Side-chain replacements in a minibinder designed against Csn2

Target, the type II-A CRISPR-associated protein Csn2 of Floricoccus tropicus: MTLTNLNYIYFDEKINIDSWTILSIENTKVFAKFIENIKYYDYQQDLKLFDKNYNAVKSSKILVINDILNFELNNVGVLKTIYSDIDRQIKDNLELRNKIHQLKNEISNLLIDEIIEYPLDLSFDEITNIELIKSLGVKINESSTSLYEKLIDILNLYKFLPNKELLILTNVSCYFSKDEMEELRRHSSLLGGKVLLVEPRKVYGFPQYMLDDDFYMSSIL

Starting binder, 88 residues: HLLRRRRRRILRPAADDLQAALDAGNYDLAERIVRYMISWIPDNGDDDDGDDDDDEIADLLAELLEAIQDGDDDAEDILEQVLEVISR

This is the structural model for those sequences.
């Protein structure tokens, strides 16, 4: 299966990223610099992401979440993607398409007399399916009560997004028990994406790449 | 000097992959590997305090890229020179 490789000038070996790869960086200055390089990622800098065929990974293909508490699942881009997908499903289902069209016409007919009788000369357009979906407030349900459930939702969202090839999560292990981390790992493996966890300390009980204070890279299996 | 040594440790595995790509006649991959190697060389050629080996490697890699793009038989000879400088 295709792997994404990461090289960084402070590493003495490259990192292979699969569905759940942990990188621990205990040196605080290197950790901060690494996160800065990810935030402002450009292939020409000291940190590079590439596939086995040396094709560079573009910054637009990387989803970076440095703070899962403040991450908004229902951002503008996500909502536009959801609306477009539902609209396509309606248009592909003739029975549903016709029924929705009929209901839109019925709503317009109920309102037409008020619009025509208005003292100003008003006009109106036919409502689109996307406008209808947006007016209903269609969005990802954020009723989850735990950060664990939110990270599950993030992983599901990441898999749904067609233009993202890599998810990078920073400092998330501090929120989860060992059992929760194992379940998150299994969930990510079933989805089949590429996920890098960047951690400021060793994550006990999990395979990981570690960069210690002396700049030695090790792989714990 | 630690960062310079680590840069060369990045370049040597890439050079081995480049040799394999040339041996296989995969010139598209070879070009991508050369561009990858060039991207690690600092663009600081006007500082006399710079590493002369980095400047020599950059010059050789530019020549190598051109040779690969032109289908020039010299590509493997240039790669040997790159490997020699990396090994210093």
């Amino acid at each position: 299966m295709t792997l994404t490789n990461l090289n960084y000038i402070y590493f003495d070996e490259k990192i292979n990223i699969d569905s759940w790869t942990i990188l621990s960086i205990e040196n605080t200055k290197v950790f901060a610099k690494f996160i800065e390089n990810i935030k402002y990622y450009d292939y020409q800098q000291d940190l590079k992401l590439f596939d086995k065929n040396y094709n560079a990974v573009k910054s637009s293909k990387i989803l970076v979440i440095n703070d899962i508490l403040n991450f908004e699942l229902n951002n503008v881009g996500v909502l536009k993607t959801i609306y477009s997908d539902i609209d396509r499903q309606i248009k592909d289902n003739l029975e549903l398409r016709n029924k929705i069209h009929q209901l839109k016409n019925e709503i317009s007919n109920l309102l037409i007399d008020e619009i025509i009788e208005y003292p100003l000369d008003l006009s109106f357009d036919e409502i689109t399916n996307i406008e209808l979906i947006k007016s209903l407030g269609v969005k990802i349900n954020e009723s989850s009560t735990s950060l664990y459930e939110k990270l599950i939702d993030i992983l599901n969202l990441y898999k749904f997004l067609p233009n993202k090839e890599l998810l990078i999560l920073t400092n998330v292990s501090c929120y989860f028990s060992k059992d929760e981390m194992e379940e998150l790992r299994r969930h990510s493996s079933l989805l089949g994406g590429k996920v890098l966890l960047v951690e400021p300390r060793k994550v006990y009980g999990f395979p990981q790449y570690m960069l210690d204070d002396d700049f030695y890279m090790s792989s714990i299996l | 000097h630690l960062l310079r040594r680590r840069r060369r440790r990045i370049l040597r595995p890439a050079a081995d992959d480049l040799q394999a790509a040339l041996d296989a006649g995969n010139y598209d991959l070879a070009e991508r590997i050369v561009r990858y190697m060039i991207s690690w060389i600092p663009d600081n050629g006007d500082d006399d305090d710079g590493d002369d080996d980095d400047d020599e490697i950059a010059d050789l890699l530019a020549e190598l890229l051109e040779a690969i793009q032109d289908g020039d038989d010299d590509a493997e000879d240039i790669l040997e020179q790159v490997l020699e400088v990396i090994s210093r």

The site comprises target residues 7–14, 45–55 and Phe215, a mixture of strands and loops. Binder helix 1 runs mainly along the first stretch, and helix 2 along the second. Target residues are labelled as such; all others belong to the binder. Each mutant is compared with the reference, the best design so far. All structures and binding effects here are computed predictions, not laboratory measurements.

The first mutant combines D17Y and S39Y. Asp17 in helix 1 hydrogen-bonds to target Tyr54, and Ser39 in helix 2 to target Lys48. Predicted affinity decreases. Tyr39 reaches target Gln44, Gln45 and Leu47, but both original hydrogen bonds disappear, and the added contacts apparently do not compensate.

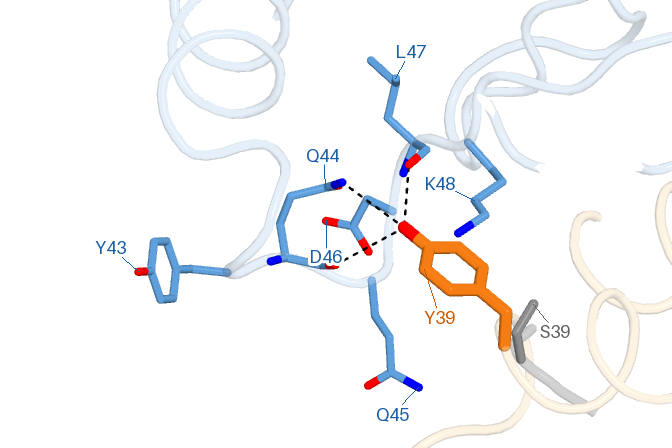
S39Y near target Gln44, Gln45, Leu47 and Lys48, with the old side chain gray, the new one orange and target residues blue. Each close-up shows one of several predicted models, with close polar atoms joined by dashes; the discussion ignores those that don't recur across predictions.

R6K and I10A both alter helix 1, where Arg6 hydrogen-bonds to the backbone of target Tyr10 and Phe215, and Ile10 rests on target Asn7 and Ile9. The mutant is predicted to bind much worse. Lys6 keeps those bonds and adds a salt bridge to target Asp12, while Ala10 scarcely reaches the target, making lost packing a plausible cause.

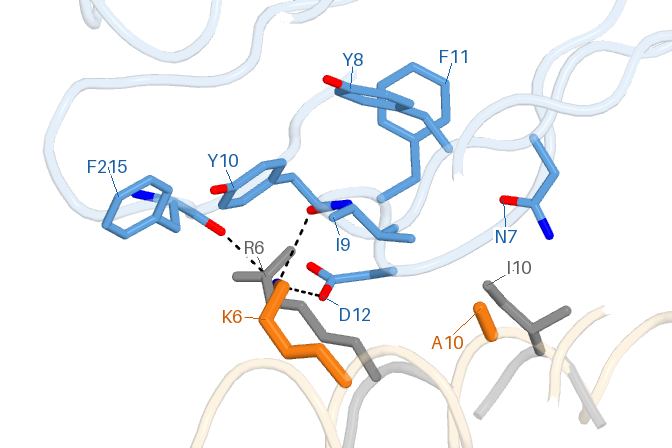
R6K and I10A beside target residues 7–12 and Phe215.

R6E and I10Y place an acid and an aromatic ring at the same two positions. Predicted affinity is essentially unchanged. Glu6 makes no lasting contact, but the binder shifts: Tyr10 packs against target Ile9, Arg9 bonds to the target Tyr10 backbone, and Asp17 pairs with target Lys14. This rearrangement may offset the loss.

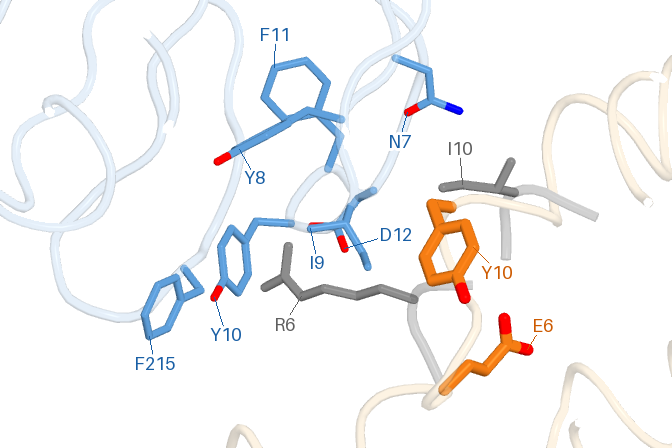
R6E and I10Y beside target residues 7–12 and Phe215.

L3F replaces a helix 1 leucine lying on target Ile9 and Tyr10. Its partner, Y36L, replaces a helix 2 tyrosine that hydrogen-bonds to target Asn7 and packs against target Lys48, Phe50 and Tyr54. The pair is predicted to be severely damaging, and no reliable binding arrangement emerges. Leucine lacks the tyrosine's ring and hydroxyl, though either replacement could be responsible.

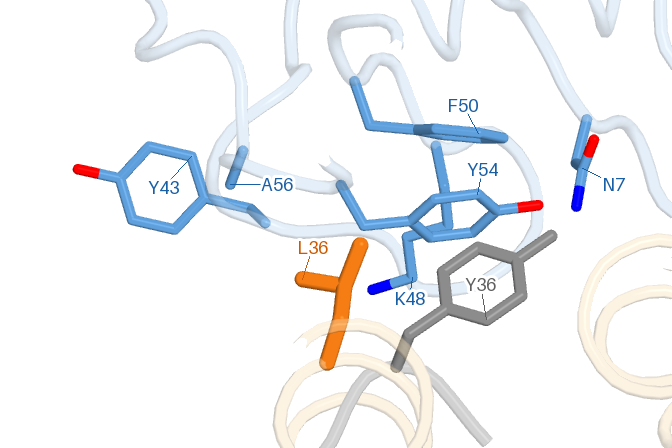
Y36L with target Asn7, Lys48, Phe50 and Tyr54.

In helix 1, R9K changes an arginine that only brushes target Asp12, and P13N a proline without stable target contact. The mutant is predicted to bind better and becomes the reference. Lys9 bonds to the target Asp12 backbone and forms a salt bridge with target Glu13. Asn13 makes no persistent contact, but removing proline may regularize the helix.

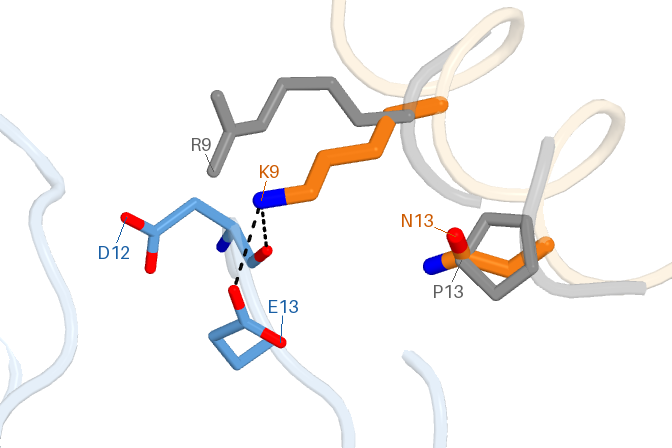
R9K and P13N near target Asp12 and Glu13.

L3F, at the contact with target Ile9 and Tyr10, is next paired with W40E. Trp40 in helix 2 covers target Asn7, Ile9, Asp46 and Lys48. Predicted affinity decreases sharply. Phe3 retains only target Tyr10, while Glu40 bonds to target Asn7 and pairs with target Lys48. These polar links may poorly replace a broad indole ring, although Phe3 could share the blame.

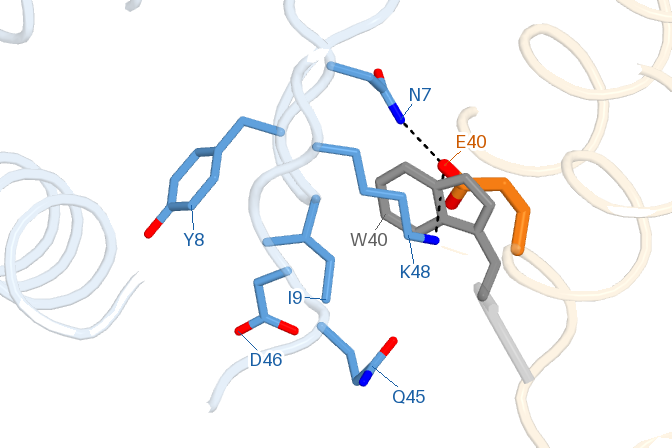
W40E among target Asn7, Ile9, Asp46 and Lys48.

R6K returns with E76L. Arg6 holds the backbone of target Tyr10 and Phe215 and touches target Phe11, while Glu76 in helix 4 has no regular target partner. The combination is predicted to be advantageous and is carried forward as the reference. Lys6 preserves both hydrogen bonds and gains a salt bridge to target Asp12, and Asp17 pairs with target Lys14. Charge pairing may explain the gain, though Leu76, still without target contact, could act indirectly. The result also implicates I10A in the earlier loss.

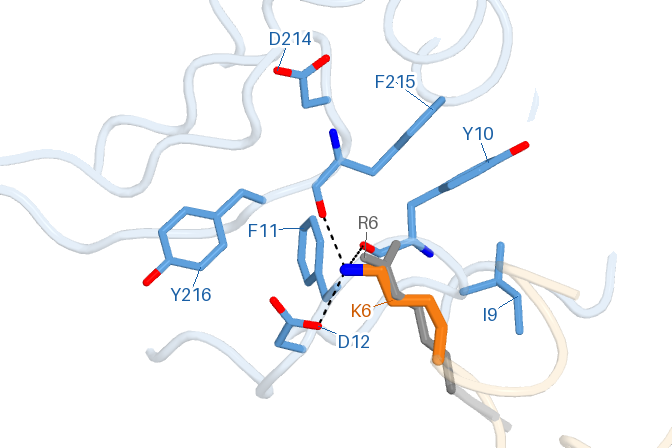
R6K with target Tyr10, Phe11, Asp12 and Phe215.

D17W and Y36L replace the aspartate linking target Lys14 and Tyr54, and the tyrosine spanning target Asn7, Lys48, Phe50 and Tyr54. By the model, this mutant is far less likely to bind, and its placement is uncertain. Both mutants containing Leu36 behave this way, suggesting that leucine is inadequate here, although losing the Asp17 charge may contribute.

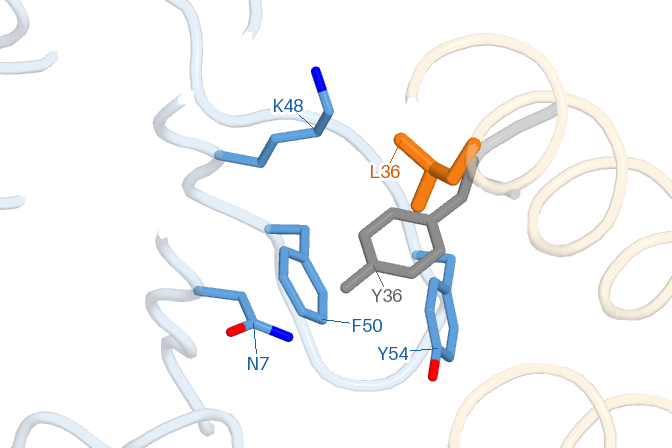
Y36L overlaid on the reference pose, with target Asn7, Lys48, Phe50 and Tyr54.

L29F enlarges a helix 2 leucine resting on target Asn53 and Tyr54, while Y36R puts a positive charge in place of the ring against target Lys48 and Phe50. The pair is predicted to be very harmful, again yielding no dependable complex. Arginine might repel target Lys48, and Phe29 might crowd the loop.

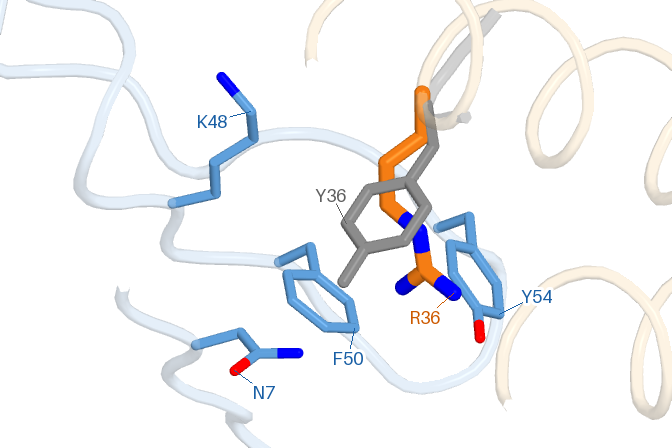
Y36R superimposed on the reference pose, with target Asn7, Lys48, Phe50 and Tyr54.

I33V shortens a helix 2 side chain touching target Tyr54, and G71E alters a loop glycine with no sustained target contact. The replacements are predicted to be tolerated, with little change, and the reference stands. Val33 still meets target Tyr54, so the extra carbon seems dispensable.

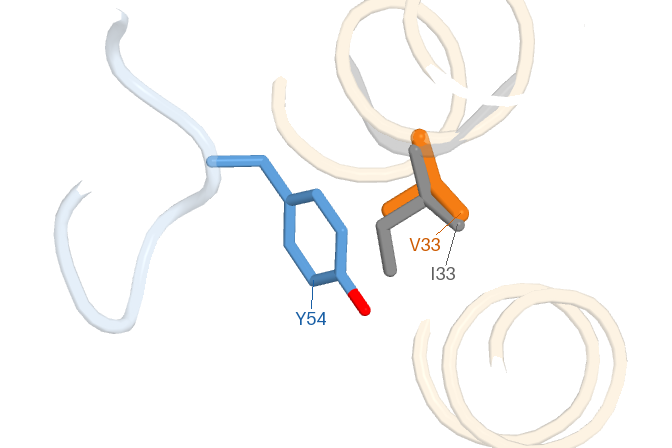
I33V next to target Tyr54.

K9R changes the lysine now lying against target Asp12, and Y36M the tyrosine bonded to target Asn7. The mutant is predicted to bind worse. Arg9 keeps its contact, and Met36 still packs against target Lys48, Phe50 and Tyr54 but loses the hydrogen bond. That retained packing may explain a smaller penalty than in the leucine and arginine mutants.

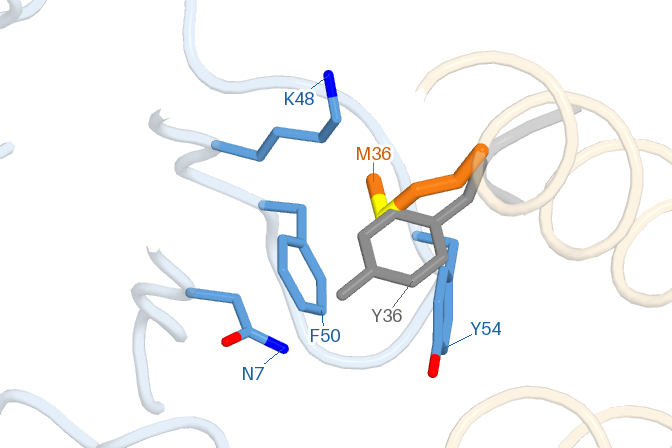
Y36M with target Asn7, Lys48, Phe50 and Tyr54.

I10Y enlarges the residue on target Ile9, while L29V shortens the one on target Asn53 and Tyr54. Predicted affinity decreases steeply. Tyr10 adds hydrogen bonds to the backbone of target Tyr8 and Ile9, but Val29 loses target Tyr54 and merely grazes target Asn53. Since tyrosine was tolerated at position 10 in another background, valine is the likelier cause.

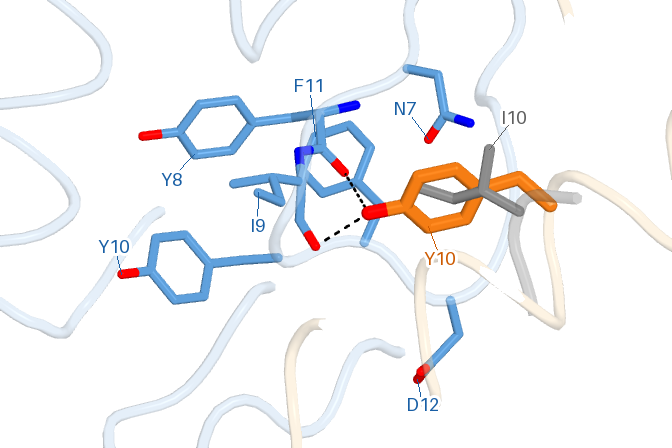
I10Y along target residues 7–12.

I33V, at the contact with target Tyr54, is now joined by N26D, in a loop position lacking a steady target partner. The pair is predicted to be harmless but no improvement. Val33 again keeps its contact, supporting the idea that a smaller branched side chain suffices.

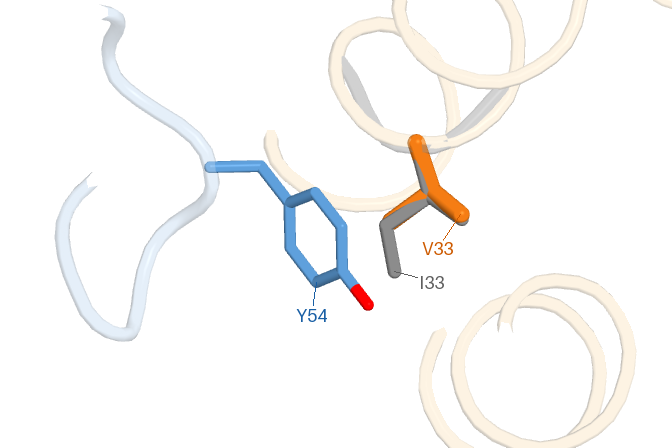
I33V beside target Tyr54.

K6P replaces the lysine engaging target Tyr10, Asp12 and Phe215, and I10V trims the contact with target Ile9. The mutant is predicted to bind far worse. Pro6 touches target Ile9 and Tyr10 without any polar link, Val10 makes only glancing contact, and Leu3 loses its packing. Because Glu6 was tolerated in a shifted pose, helix distortion or the smaller residue 10 may matter beyond the lost bonds.

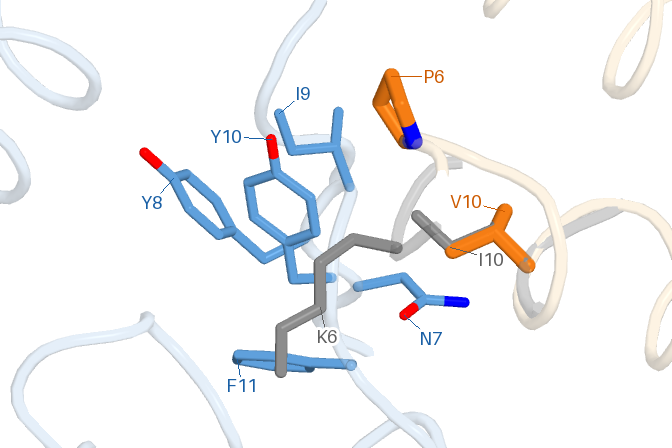
K6P and I10V near target residues 7–11, with the previous binder overlaid on the new pose.

K9M and I33M put methionine at the contacts with target Asp12 and Tyr54, respectively. The pair is predicted to be harmful. Both contacts persist, though Asp17 no longer packs against target Tyr54. Removing a positive charge beside an acidic loop could contribute, as could disturbance around that tyrosine.

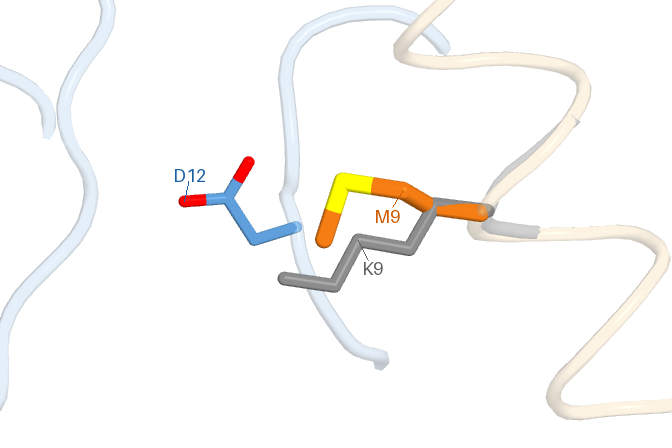
K9M beside target Asp12.

R7L changes a helix 1 arginine that skims target Ile9, and D46N a binder loop aspartate without stable target contact. Predicted affinity stays about level, and neither is retained. Leu7 remains marginal and Asn46 unengaged, so these charges appear to matter little.

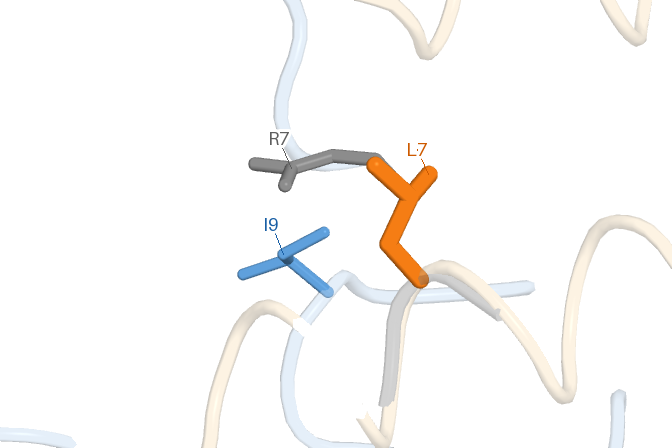
R7L near target Ile9.

L3F and I33F introduce rings at the contacts with target Ile9 and Tyr10, and with target Tyr54, respectively. The pair is predicted to be highly damaging. Both rings keep those partners, but Asp17 loses its salt bridge to target Lys14 and its packing on target Tyr54, perhaps through crowding by Phe33. Every mutant containing Phe3 fares much worse in the model, although L3F never appears alone.

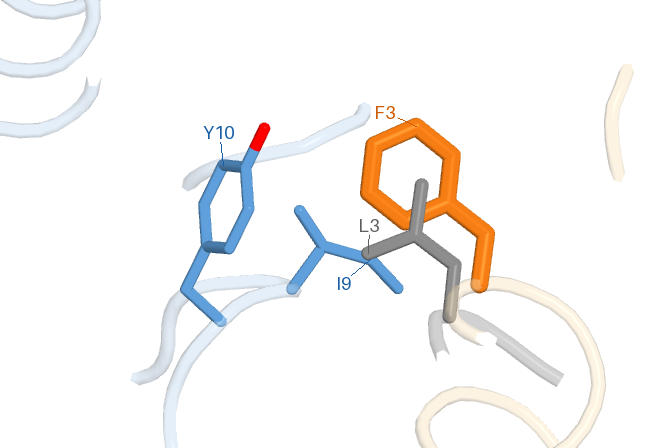
L3F against target Ile9 and Tyr10.

The best design carries R6K, R9K, P13N and E76L, and is predicted to bind better than the starting design: HLLRRKRRKILRNAADDLQAALDAGNYDLAERIVRYMISWIPDNGDDDDGDDDDDEIADLLAELLEAIQDGDDDALDILEQVLEVISR

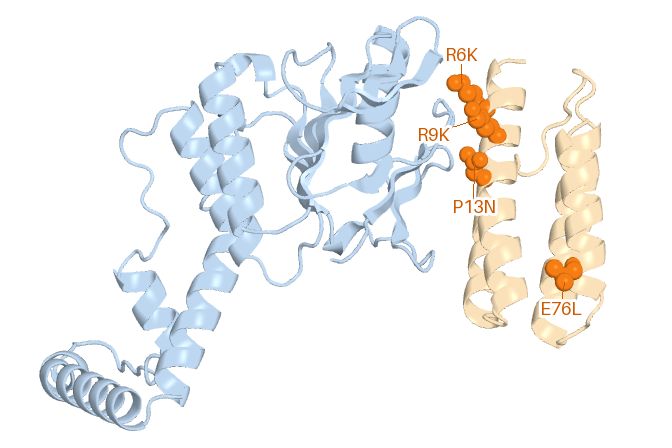
The final complex, with the target pale blue, the binder pale orange and the replaced side chains as orange spheres.

The final interface is modelled with confidence, though paired replacements leave individual contributions uncertain. On helix 1, the predictions favor lysines at positions 6 and 9 beside target Asp12, with Lys6 also bonding to the backbone of target Tyr10 and Phe215, and Asn13 to that of target Asp12. They favor leucine at position 3 and a side chain as large as isoleucine at 10, both against target Ile9, and aspartate at 17 between target Lys14 and Tyr54.

On helix 2, they favor Leu29 and isoleucine or valine at 33 against target Tyr54, and Ser39 bonding to target Lys48. Tyr36 and Trp40 supply broad aromatic packing, with the tyrosine hydroxyl available to target Asn7. The predictions discourage replacing either ring, adding bulky aromatics at 3, 17 or 33, shrinking 10 or 29, and placing proline within helix 1.